Annotated design of an antibody against S-adenosylmethionine decarboxylase proenzyme

The target is S-adenosylmethionine decarboxylase proenzyme from Pseudomonadota.
Target sequence: MDDAKRDPGPTTPTVAVPAFAPGLHLLADFWDCRGLRDAEGIERALRKAADACGATVLAVTLHGFGDTGGITGVALLAESHISIHTWPETGYAALDIFMCGRCDPRRAVPVLETHFAPGRVTVSEHRRG
Starting antibody, heavy chain (HC) and light chain (LC), each numbered sequentially: VH: EVQLQQSGAELVKPGASVKLSCTASGFTFTDSFIHWVKQRPEQGLEWIGRIAPEFGRTKYDPKFQGKATITADTSSNSAYLQLSSLTSEDTAVYYCSRDVDVGGLEYWGQGTLVTVSA VL: DIQMTQSPSSLSASLGGKVTITCKASQDVFYALAWYQHKPGKGPRLLIHYADDLEPGIPSRFSGSGSGRDYSFSISNLEPEDIATYYCLQGRTPSTFGGGTKLEIK
Every structure here is modelled, and every effect comes from comparing the interface scores a structure prediction model gave; nothing was measured.

The first candidate, built on the starting antibody, paired HC V102S, in the third heavy-chain loop, with LC Y31F, in the first light-chain loop. Predicted affinity stayed about level, so the starting antibody remained the running best. HC V102 had packed against the target's T114 and H115; S102 kept only T114 but added a hydrogen bond to its backbone. LC F31 still lay against the target's K48 but lost A52. The new hydrogen bond may have offset the lost packing.

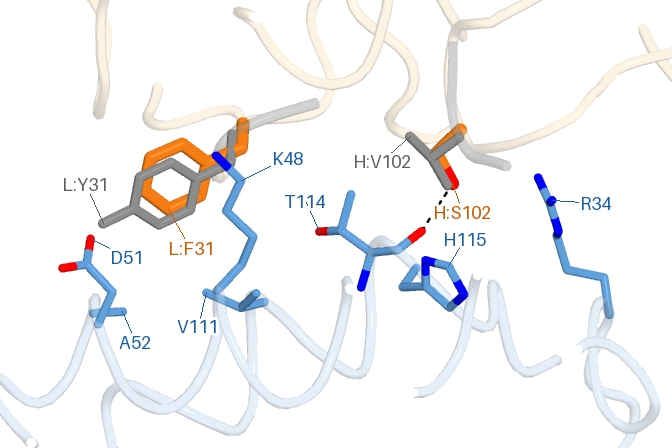
HC V102S and LC Y31F near target residues K48, T114 and H115, with old side chains gray, new ones orange and the target's residues blue. Only one of the repeated predictions is pictured each time, with dashes for its possible hydrogen bonds; the description keeps to bonds found in a majority of the models.

The second candidate, again from the starting antibody, joined HC D99N, in the third heavy-chain loop, to LC Y31F. It was predicted to weaken binding and was set aside. HC D99 had formed a salt bridge with the target's R34, while N99 made only slight contact there. LC Y31F had appeared in the previous candidate without a net cost, so suspicion falls on D99N: neutral asparagine cannot pair with arginine's charge.

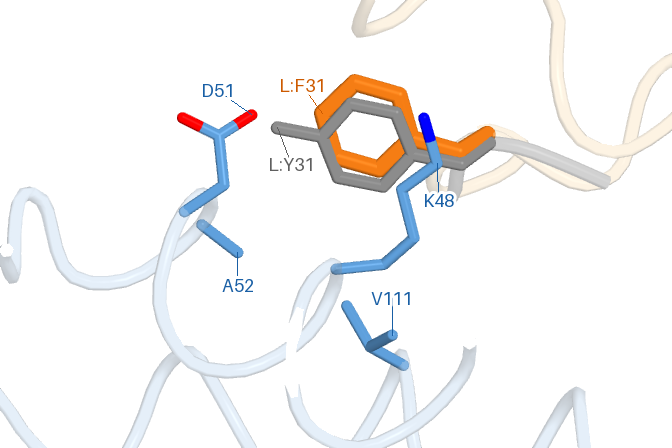
LC Y31F near target residues K48, D51 and A52.

Next came HC V100A, in the third heavy-chain loop, with LC Y31L. Predicted affinity decreased, and the starting antibody stayed the running best. HC V100 had touched the target's R34 and D38 only lightly, and A100 kept just a trace of R34. LC Y31 had packed on K48 and A52; L31 had no lasting contact with the target. Losing the aromatic ring may have mattered more, though the pair was not separated.

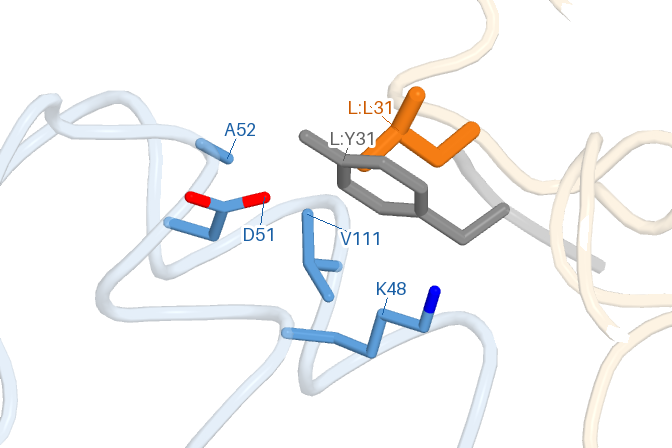
LC Y31L near target residues K48, D51 and A52.

The fourth candidate carried HC V102L and LC Y31A. It was predicted to diminish binding greatly, so neither substitution was kept. HC L102 still packed on the target's T114 and H115, as V102 had. LC A31, however, lost the tyrosine's contacts with K48 and A52. Alanine is probably too small to replace that ring, although a share of the loss could belong to V102L.

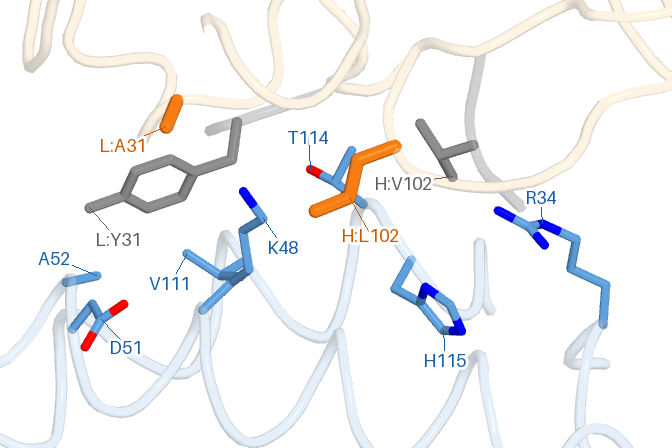
HC V102L and LC Y31A near target residues K48, A52, T114 and H115.

HC E54R, in the second heavy-chain loop, was then combined with HC D101E, in the third. Predicted affinity increased, and this pair became the running best. E54 had no lasting contact, whereas R54 hydrogen-bonded to the backbone of the target's P88 and E89. E101 kept D101's salt bridge with R44 and also packed on H115, despite sitting near the like-charged D38. The longer side chains may have extended the contact, but the two contributions cannot be divided.

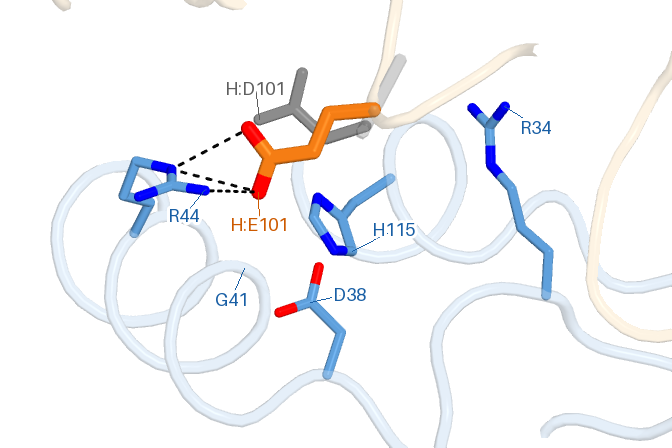
HC D101E near target residues D38, R44 and H115.

On that new background, HC R50Y and HC R54T, both in the second heavy-chain loop, were tried together. Binding was predicted to be about unchanged, and the running best stood. HC R50 had sat near the target's R34, a like charge; Y50 only grazed A117. T54 lost R54's hydrogen bonds to the backbone of P88 and E89. Relief of the repulsion at position 50 may have balanced that loss.

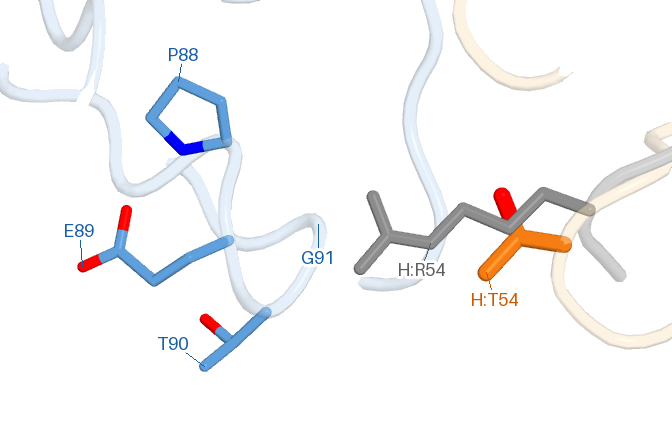
HC R54T near target residues P88, E89, T90 and G91.

The seventh candidate changed only the light chain: LC D53E, in its second loop, and LC G91A, in its third. The pair was predicted to boost binding and was carried forward. D53 had formed a salt bridge with the target's R44; E53 instead bridged K48 while packing on R44. Glutamate's extra length may have helped it engage both basic residues. A91 touched T114 only lightly, as G91 had, so its share is unknown.

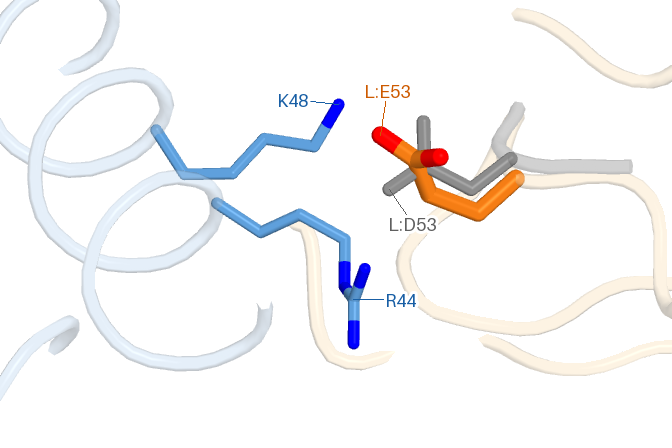
LC D53E near target residues R44 and K48.

HC R57S, in the second heavy-chain loop, followed alongside LC F30D, in the first light-chain loop. This candidate was predicted to weaken binding and was dropped. HC R57 had hydrogen-bonded to the backbone of the target's D32 and A117 and packed on G119; S57 kept only packing on D32. LC D30 gained a salt bridge with R107 but gave up F30's contact with P110. Serine is probably too short to do the arginine's work, and the new salt bridge did not compensate.

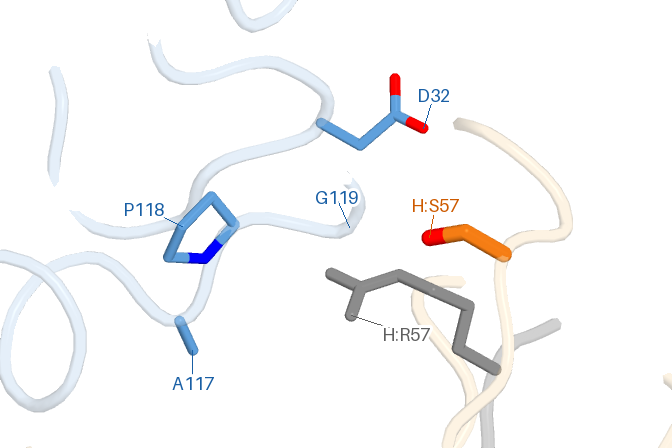
HC R57S near target residues D32, A117, P118 and G119.

The ninth candidate put back the original residues at two positions, through HC R54E and HC E101D. Predicted affinity fell sharply, leaving the running best in place. E54 lost the hydrogen bond to the backbone of the target's P88. D101 kept the salt bridge with R44 and hydrogen-bonded to H115, but no longer packed on it. Several light-chain contacts with R44 and K48 also vanished. The missing R54 hydrogen bond is not a full explanation, since R54T had lost such bonds without a net cost.

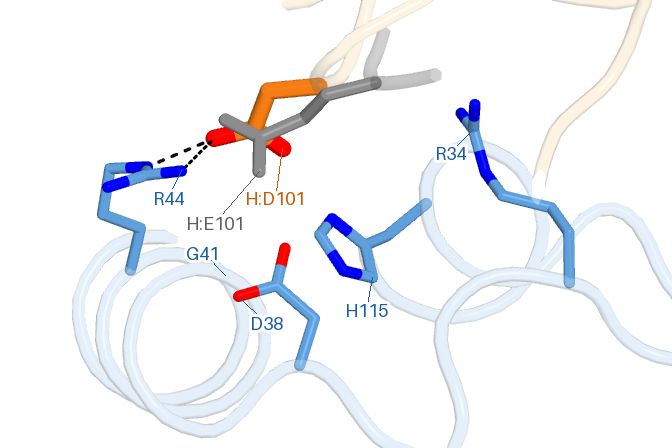
HC E101D near target residues D38, R44 and H115.

HC F33L, in the first heavy-chain loop, was next paired with LC Y31D. The prediction showed no real change, so the running best was retained. HC F33 had packed on the target's R34 and A117, which L33 met only lightly. LC Y31 had packed on K48, D51 and A52; D31 exchanged this for a salt bridge with K48. That attraction between opposite charges may have made up for the missing ring.

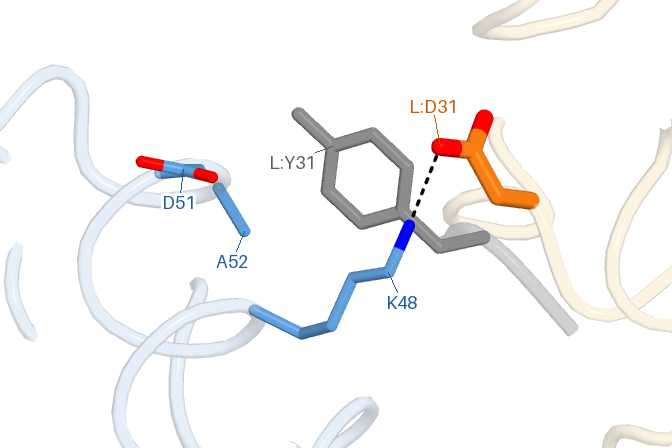
LC Y31D near target residues K48, D51 and A52.

HC F33L returned in the eleventh candidate, this time with HC V102S. Together they were predicted to strengthen binding, and both entered the running best. L33 now packed on the target's R34 and A117, as F33 had. S102 made only slight contact with R34, T114 and H115, less than V102. The direct contacts therefore do not explain the gain; a new hydrogen bond from HC D99's backbone to R34 may have contributed.

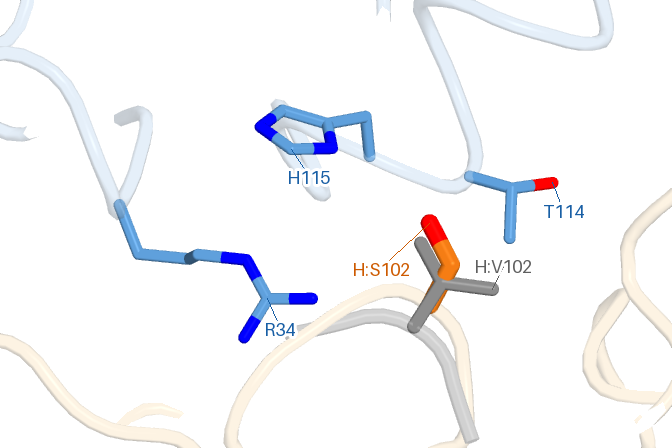
HC V102S near target residues R34, T114 and H115.

Two substitutions in the third heavy-chain loop, HC D99W and HC S102E, made up the following candidate. It was predicted to diminish binding greatly and was rejected. D99 had held the target's R34 through a salt bridge, while W99 only brushed R34 and T114. E102 gained a salt bridge with R44, yet HC E101 stopped packing on H115. A likely factor is that tryptophan carries no charge to pair with R34.

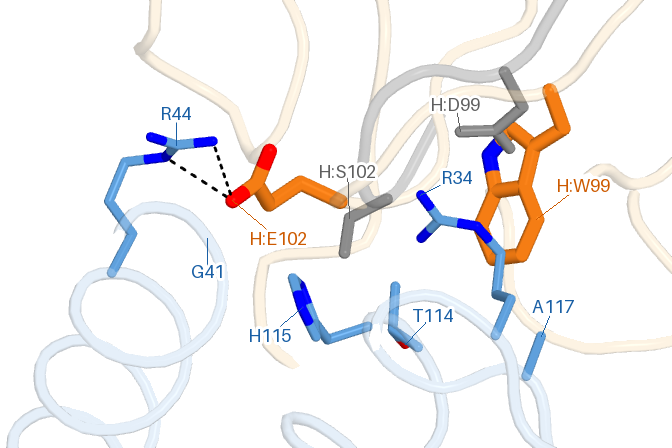
HC D99W and HC S102E near target residues R34, R44, T114 and H115.

HC L33I was then tested with LC D28N, in the first light-chain loop. Predicted affinity decreased, and the running best did not change. HC I33 packed on the target's R34 and A117 just as L33 had. LC D28 had formed a salt bridge with R107; N28 had no lasting contact. The lost charge pairing is the likelier cause, though the substitutions were not tried apart.

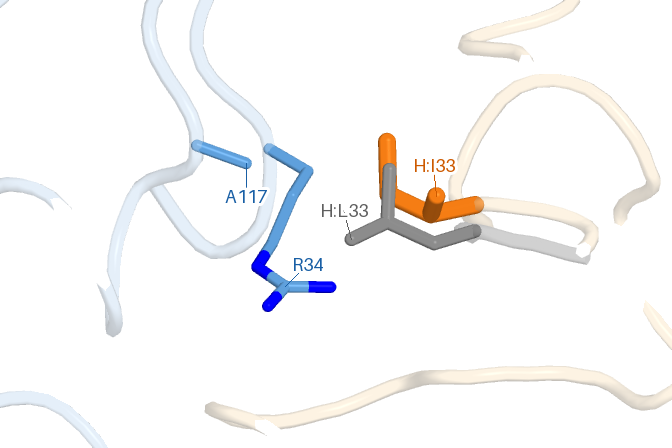
HC L33I near target residues R34 and A117.

HC F55I, in the second heavy-chain loop, came with LC D52Y, in the second light-chain loop. The combination was predicted to weaken binding severely, and neither was adopted. HC I55 still packed on the target's D32, like F55. LC Y52 lost D52's salt bridge with K48 and kept only a slight touch. HC R54 also lost its hydrogen bonds to P88 and E89. Removing the negative charge opposite K48 probably contributed.

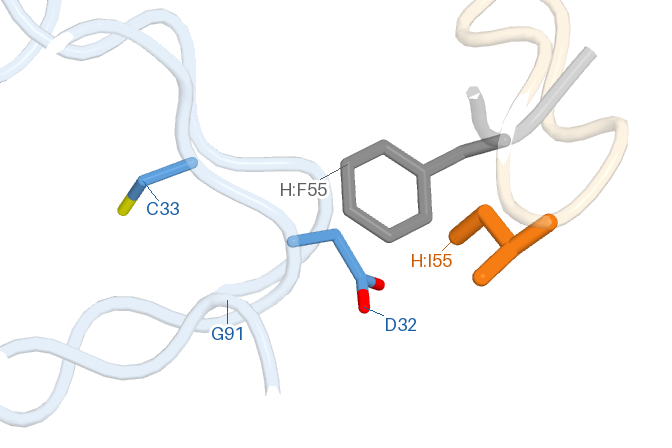
HC F55I near target residues D32, C33 and G91.

The last candidate joined HC L33D to HC R54L. It too was predicted to diminish binding greatly, so the running best survived. L33 had packed on the target's R34 and A117; D33 touched only R34, and lightly. L54 lost R54's hydrogen bonds to the backbone of P88 and E89. A charged aspartate is probably a poor substitute for leucine against A117, but the effects cannot be separated.

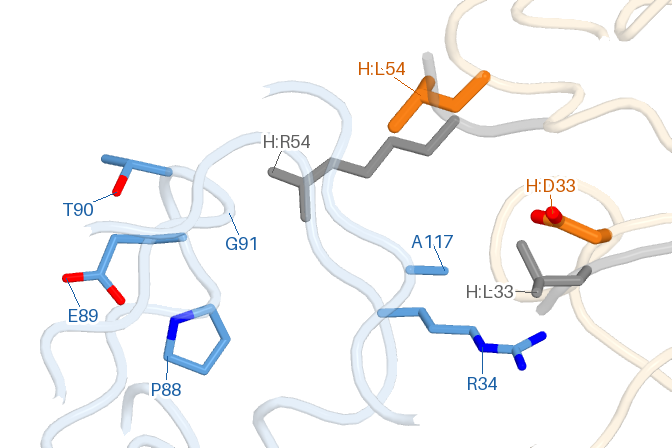
HC L33D and HC R54L near target residues R34, P88, E89 and A117.

The overall best was the eleventh candidate, predicted to bind far more strongly than the starting antibody. It carried HC F33L, E54R, D101E and V102S with LC D53E and G91A.
Final antibody: VH: EVQLQQSGAELVKPGASVKLSCTASGFTFTDSLIHWVKQRPEQGLEWIGRIAPRFGRTKYDPKFQGKATITADTSSNSAYLQLSSLTSEDTAVYYCSRDVESGGLEYWGQGTLVTVSA VL: DIQMTQSPSSLSASLGGKVTITCKASQDVFYALAWYQHKPGKGPRLLIHYADELEPGIPSRFSGSGSGRDYSFSISNLEPEDIATYYCLQARTPSTFGGGTKLEIK

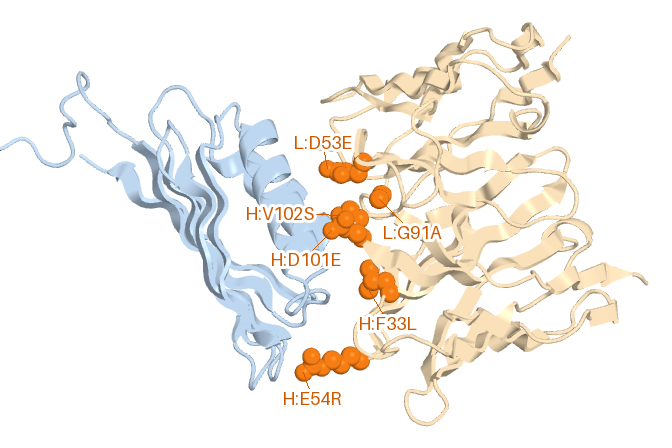
The whole final complex, with the target pale blue, the binder pale orange and the side chains that differ from the start shown as orange spheres.

The predictions favor a binder that sets acids against this target's basic residues: HC D99 facing R34, HC E101 facing R44, LC D52 and E53 facing K48, and LC D28 facing R107. Candidates that neutralized D99, D52 or D28 all scored worse, though always with a second substitution present. An added acid is no guarantee: HC S102E and LC F30D each gained a salt bridge within a weaker candidate.

HC 33 favors a hydrophobic side chain against R34 and A117; phenylalanine and leucine both served, while aspartate appeared in a much weaker pair. HC 57 favors arginine, which reaches backbone at D32 and A117. Arginine at HC 54 offers hydrogen bonds to P88 and E89, but threonine was tolerated beside R50Y, so its value remains uncertain.

At LC 31, tyrosine is the safest choice: phenylalanine or aspartate could hold level, whereas leucine and alanine lost contact in weaker candidates. HC 102 accepts small serine. The main things to avoid are neutral replacements for the paired acids, small side chains at LC 31 and a charge at HC 33.